Nanobody variants against the transcriptional regulator PuuR

The target is the HTH-type transcriptional regulator PuuR from Psychrobacter: MTTFFSDEWKEPKARVVVTPKDLIELSEPSSRVSLKQVYNCSTTKNLGFLIETYQPNSSTEEKIAHEGEEIGTVIEGKVLIRIEETTYLLNEGDSYVIDTIKPHTFINPTDGVTRIVSAHTPTTY

The starting nanobody, numbered sequentially along its chain, is: QVQLQESGGGLVQPGGSLRLSCAASGFTFSDYFMSWVRQAPGEGREWVSDIYTENGNTFYADSVKGRFTIARDNVKNTLYLLMDSLKSDDTAVYYCARLTTTRSDDGIITYDHWGQGTQVTVSS

Every structure and every effect described here rests on computed prediction, not on measurement.

Trial 1 changes glutamate 54 to lysine in the binder's CDR2 loop, and the predicted grip on the target tightens greatly. Glu54 has no lasting contact, whereas Lys54 lies against target Asn57, hydrogen-bonds to the backbone of target Pro109 and forms a salt bridge with target Asp111. A positive charge probably suits this acidic loop better than a negative one. The pose also shifts: among other changes, binder Phe33 gains target Thr87 and Ile107, and binder Trp47 moves from target Arg82 to Glu85. This variant becomes the current lead.

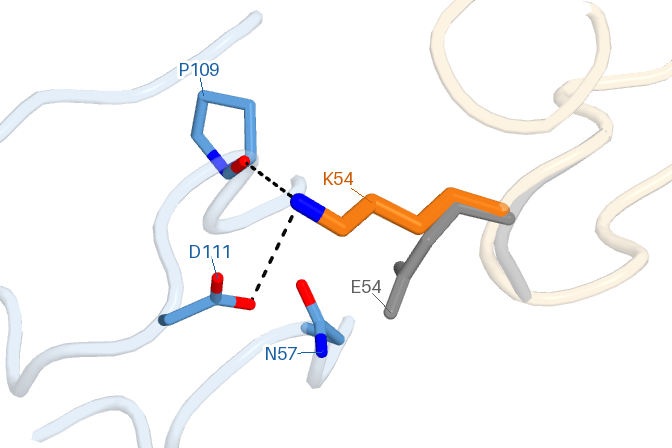
Glutamate 54 (gray) to lysine (orange), with target Asn57, Pro109 and Asp111 in blue and the old binder laid onto the new pose. The close-ups each come from a single predicted structure, whose polar contacts are dashed; the text counts only contacts that most of the models share.

Trial 2, glycine 107 to threonine in the binder's CDR3 loop: a much worse predicted binder. Gly107 makes a backbone-to-backbone hydrogen bond with Leu89 on a target strand. With threonine, the binder cannot be placed reliably, so there are no new contacts to compare. A branched side chain may be hard to accommodate where the backbones meet. The current lead keeps glycine.

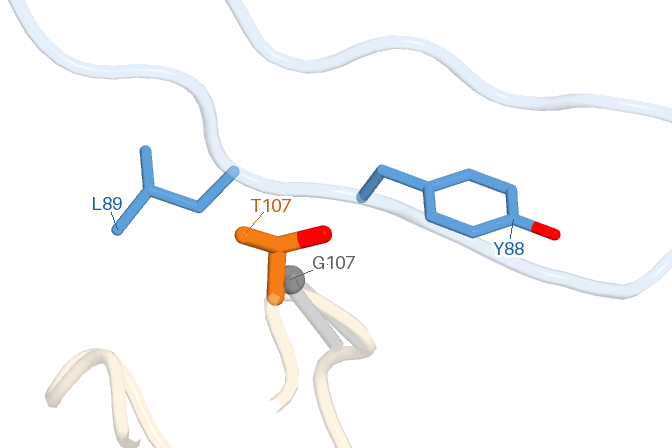
Glycine 107 to threonine, beside target Tyr88 and Leu89.

In trial 3, given asparagine 57 to isoleucine in CDR2, the nanobody's predicted binding rises. The asparagine hydrogen-bonds to target Ser59, while the isoleucine only grazes target Ser59, Thr60, Thr105 and Ile107. Nearby, binder Tyr52 gains contact with target Pro109. The benefit may come from a more hydrophobic, better seated CDR2 as much as from the light contacts of the new side chain. Ile57 joins Lys54 in the current lead.

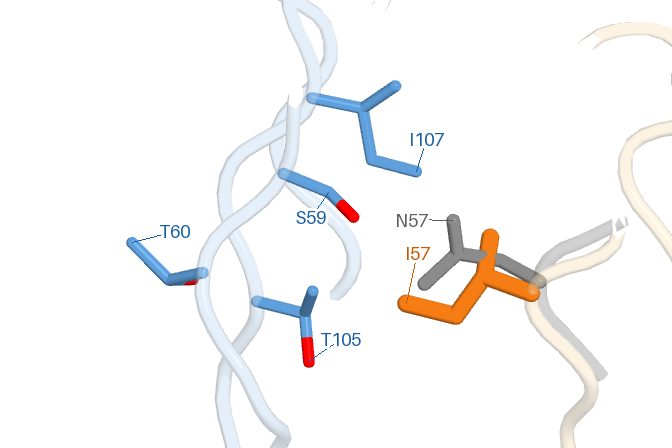
Binder asparagine 57 to isoleucine, with target Ser59, Thr60, Thr105 and Ile107.

Trial 4 combines phenylalanine 33 to threonine in CDR1 with arginine 103 to isoleucine in CDR3. With both present, the binder's hold is predicted to loosen sharply. In the current lead, Phe33 rests on target Leu80, Thr87 and Ile107. Arg103 lies along target Leu89, hydrogen-bonds to its backbone and forms a salt bridge with target Asp94. The variant has no dependable pose. Losing the aromatic ring, the arginine or both could be responsible, and neither replacement is kept.

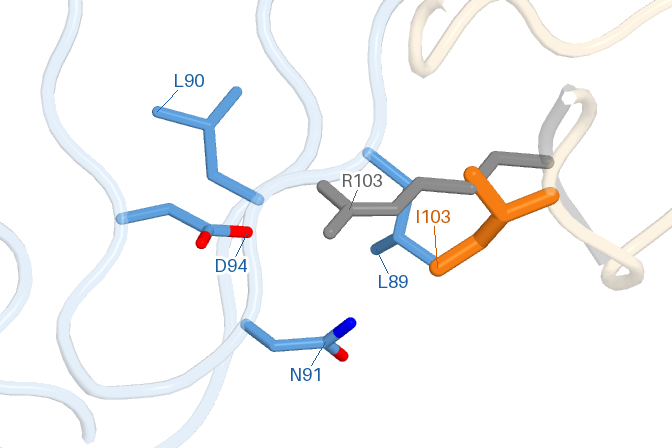
Arginine 103 to isoleucine, with target Leu89, Leu90, Asn91 and Asp94.

Trial 5 changes isoleucine 108 to tyrosine in CDR3, and the variant's modelled engagement with the target likely remains steady. Both side chains sit against target Thr86 and Tyr88. The larger ring apparently fits on this strand but finds no additional partner, and the current lead is unchanged.

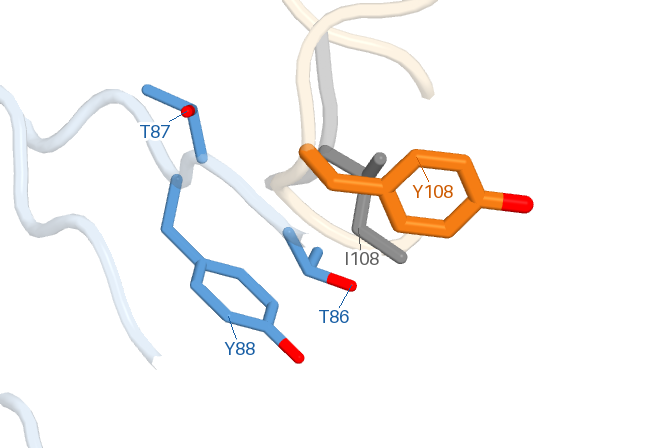
Isoleucine 108 to tyrosine, alongside target Thr86, Thr87 and Tyr88.

In trial 6, the predicted grip of the glycine 107 to aspartate variant loosens. Binder Asp107 preserves the backbone hydrogen bond with target Leu89, but binder Phe33 loses target Thr87 and binder Tyr52 loses target Leu80. Adding a charged side chain here seems to disturb how the rest of the nanobody sits, even with the backbone pairing intact. Glycine stays.

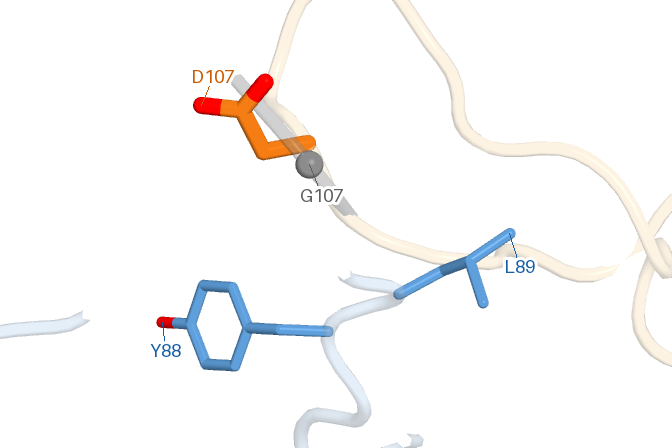
Glycine 107 to aspartate, beside target Tyr88 and Leu89.

Trial 7, tyrosine 52 to arginine in CDR2 with threonine 101 to serine in CDR3: a far worse binder in the prediction. Tyr52 covers target Leu80, Ile107 and Pro109, whereas Arg52 only skims Leu80 and Pro109. Binder position 101 brushes target Leu89 with either residue. Binder Asp50 gains contact with target Arg82, and binder Phe33 loses target Thr87. Exchanging a ring for a charge over a hydrophobic patch is a plausible cause, but the replacements are not tested separately. Both are dropped.

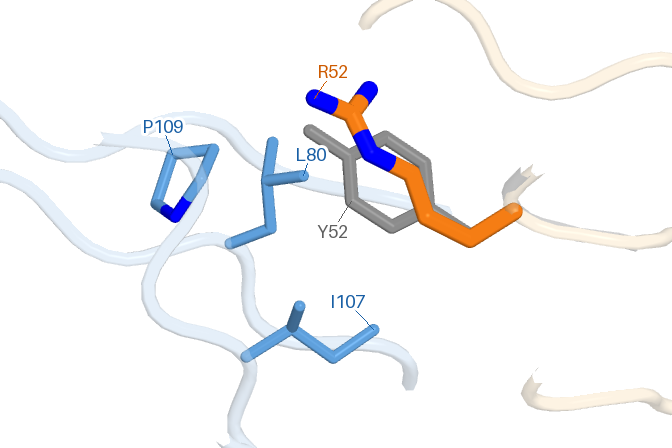
Tyrosine 52 to arginine, with target Leu80, Ile107 and Pro109.

In trial 8, given phenylalanine 59 to tryptophan in CDR2, computed binding drops. Either ring lies against target Arg82, Thr105 and Ile107, but with tryptophan, binder Tyr52 loses its contact with target Pro109. The bulkier ring reaches nothing new and may unsettle the neighbouring packing. The current lead retains Phe59.

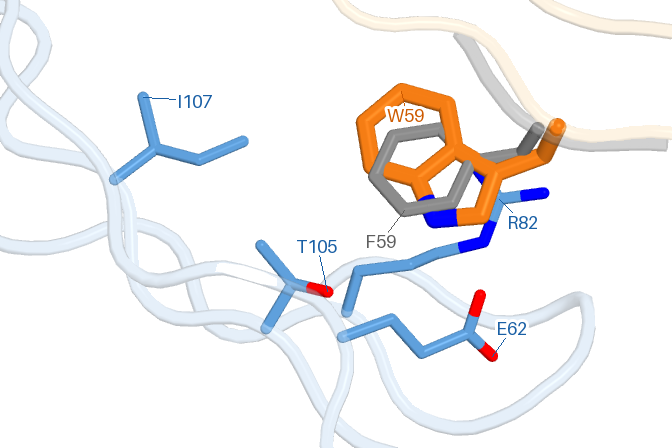
Phenylalanine 59 to tryptophan, with target Glu62, Arg82, Thr105 and Ile107.

Trial 9 changes arginine 103 to proline, and with this replacement the binder's hold is expected to stay about the same. Pro103 still rests on target Leu89, but gives up the hydrogen bond to that residue's backbone and the salt bridge with target Asp94. Those polar contacts therefore appear dispensable in this setting, perhaps because proline compensates by stiffening CDR3. Arg103 remains in the current lead.

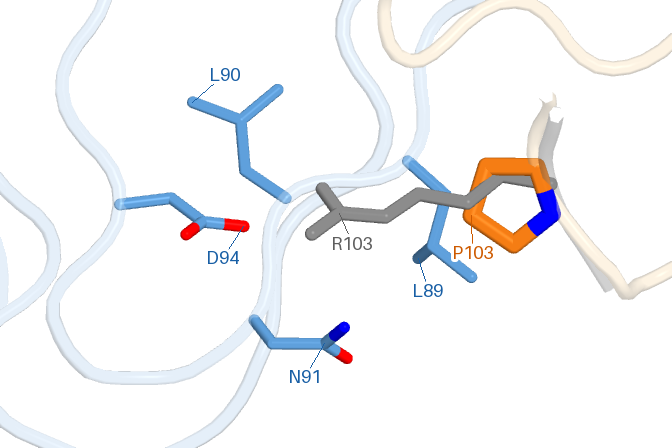
Arginine 103 to proline, near target Leu89, Leu90, Asn91 and Asp94.

Trial 10 changes arginine 103 to leucine, and the variant's predicted engagement likely fades by a wide margin. Like proline, binder Leu103 keeps the contact with target Leu89 and loses the hydrogen bond and salt bridge. The contacts do not explain why the two fare so differently. One possibility is that the loop needs either arginine's polar anchoring or proline's rigidity, and leucine supplies neither. It is not carried forward.

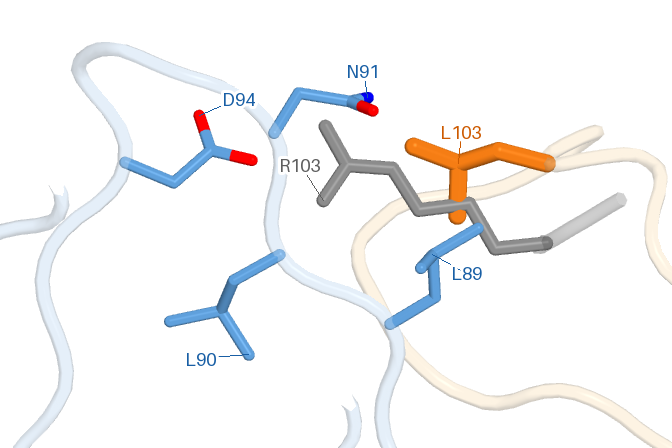
Arginine 103 to leucine, near target Leu89, Leu90, Asn91 and Asp94.

Trial 11 pairs arginine 103 to leucine with glycine 107 to methionine, and the modelled grip loosens greatly. Binder Leu103 loses the arginine's links to target Leu89 and Asp94 and has no consistent contact, while Met107 keeps the backbone hydrogen bond with target Leu89. Leucine alone already carries a large penalty, so the result says little about methionine. The current lead stands.

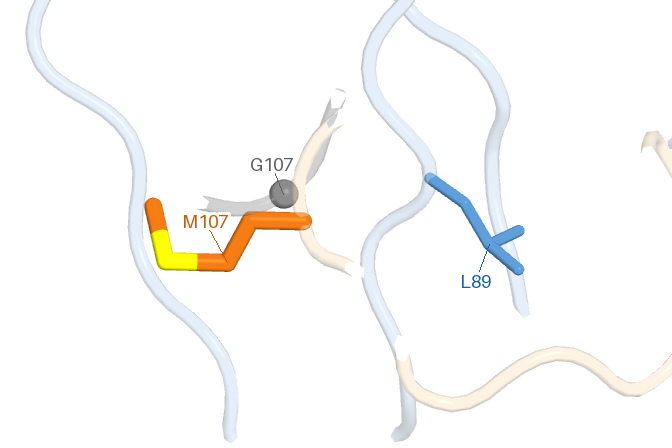
Glycine 107 to methionine, beside target Leu89.

Trial 12, phenylalanine 59 to isoleucine: a much weaker predicted binder. Where the ring spans target Arg82, Thr105 and Ile107, isoleucine only just reaches Ile107. Binder Phe33 also loses target Thr87, and binder Tyr52 loses target Leu80. Binder Trp47 gains contact with target Arg82 and binder Lys65 forms a salt bridge with target Glu62, but these evidently do not compensate. Together with the tryptophan result, this suggests that the site favors phenylalanine's size and flat shape over hydrophobicity alone. Phe59 stays.

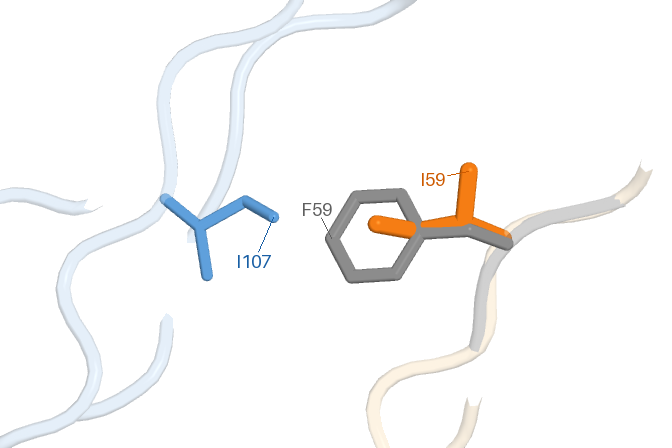
Phenylalanine 59 to isoleucine, with target Ile107 and the old binder laid onto the new pose.

In trial 13, given isoleucine 108 to glycine, predicted binding stays level. Binder Ile108 leans on target Thr86 and Tyr88, while glycine makes only glancing contact with target Thr87 and Tyr88. Removing the whole side chain has little effect, which suggests that its packing contributes little. The current lead keeps isoleucine.

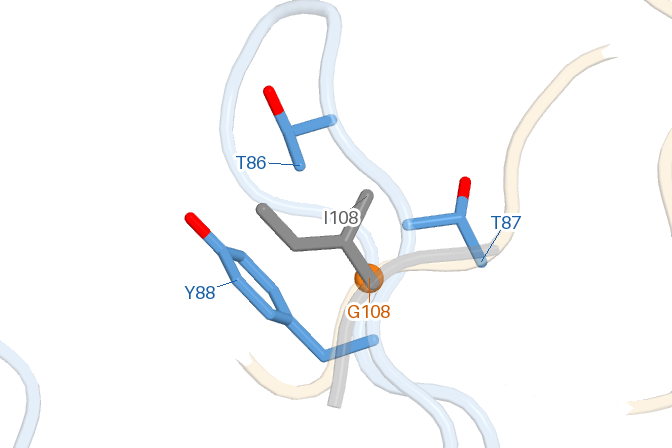
Isoleucine 108 to glycine, alongside target Thr86, Thr87 and Tyr88.

Trial 14 combines isoleucine 57 to valine with arginine 103 to proline. With both in place, the binder's hold is predicted to remain much as it is. Val57 settles against target Ile107 in place of isoleucine's scattered light contacts. Pro103 again rests on target Leu89 without arginine's polar bonds. Since proline alone is about neutral, valine seems an adequate substitute at binder position 57, but neither replacement is adopted.

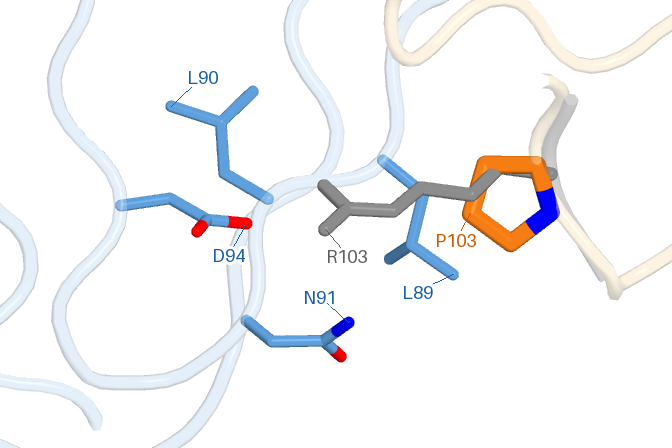
Arginine 103 to proline, with target Leu89, Leu90, Asn91 and Asp94.

Trial 15 changes isoleucine 108 to valine, and the variant's computed engagement likely remains steady. The shorter side chain meets the same target residues, Thr86 and Tyr88. With tyrosine, glycine and valine all performing much like isoleucine, binder position 108 looks tolerant of size. The current lead does not change.

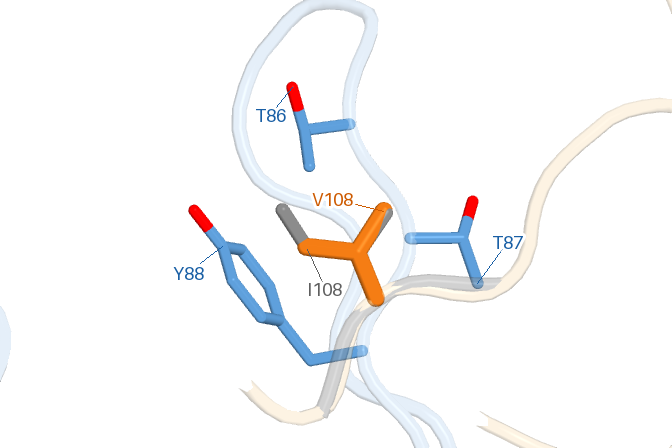
Isoleucine 108 to valine, alongside target Thr86, Thr87 and Tyr88.

In trial 16, the predicted grip of the asparagine 55 to leucine variant neither tightens nor loosens. In CDR2, Asn55 hydrogen-bonds to target Ser59 and the backbone of target Asn57, while leucine instead nestles against target Asn57 and Ser58. Binder Ile57 gains firmer contact with target Ile107, but binder Tyr52 loses target Leu80 and binder Lys54 loses its salt bridge with target Asp111. The gains and losses may roughly cancel, and Asn55 is retained.

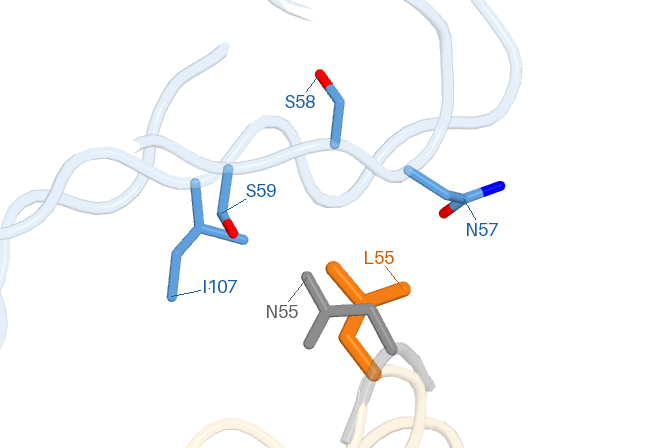
Asparagine 55 to leucine, with target Asn57, Ser58, Ser59 and Ile107.

Trial 17, serine 104 to asparagine with isoleucine 109 to leucine, both in CDR3: a better predicted binder. Neither residue at position 104 has a persistent target contact. Leu109, like the isoleucine, lies against target Thr87 and shares a backbone hydrogen bond with it. These contacts do not explain the gain, and it cannot be assigned to either replacement alone. Both enter the current lead.

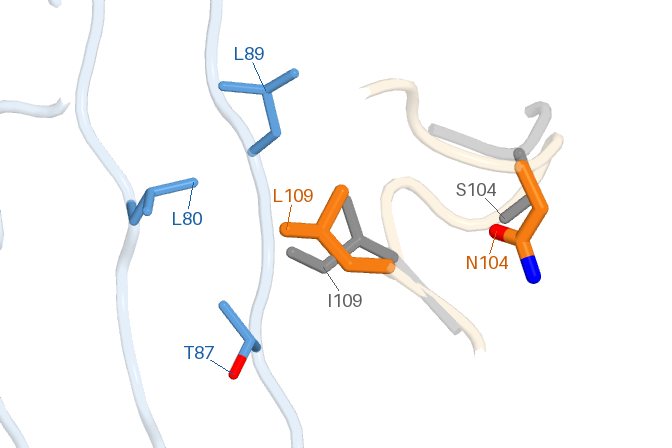
Isoleucine 109 to leucine and serine 104 to asparagine, with target Leu80, Thr87 and Leu89.

The best design of the series carries Lys54, Ile57, Asn104 and Leu109. It has a confidently modelled interface and is predicted to bind far better than the start. Its sequence is: QVQLQESGGGLVQPGGSLRLSCAASGFTFSDYFMSWVRQAPGEGREWVSDIYTKNGITFYADSVKGRFTIARDNVKNTLYLLMDSLKSDDTAVYYCARLTTTRNDDGILTYDHWGQGTQVTVSS

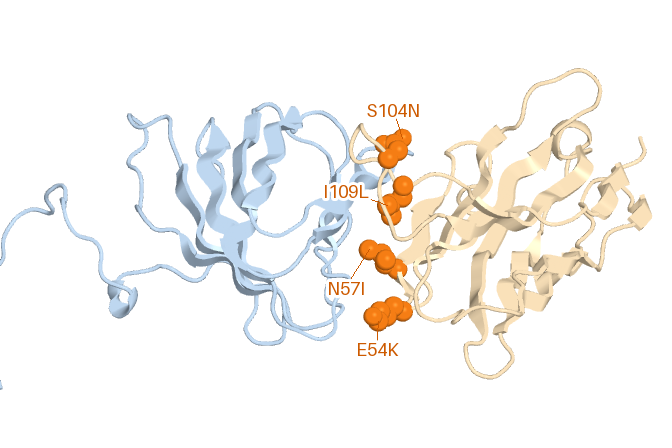
The whole final complex, with the target in pale blue, the binder in pale orange and the side chains that differ from the start as orange spheres.

Against this target, the predictions favor aromatic cover over a largely hydrophobic patch. Binder Phe33 meets target Leu80, Thr87 and Ile107, binder Tyr52 meets target Leu80, Ile107 and Pro109, and binder Phe59 meets target Arg82, Thr105 and Ile107. The evidence is most direct for Phe59, since the other two are only replaced in combinations. Beside these rings, the predictions favor lysine at binder position 54, facing target Asp111, and isoleucine or valine at binder position 57. Binder Asp50 forms a salt bridge with target Arg82 and binder Trp47 rests on target Glu85, though neither is varied.

Along the target strand from Thr87 to Leu89, the favored binder pairs its backbone through Gly107 and Leu109, the latter tested only together with Asn104. Binder position 103 does best with arginine, which reaches target Asp94, or with proline. Position 108 accepts a range of sizes, and position 55 accepts leucine as well as asparagine. On the binder, the predictions argue against glutamate at 54, asparagine at 57, tryptophan or isoleucine at 59, leucine at 103, and threonine or aspartate at 107, and they suggest caution in removing the rings at 33 and 52.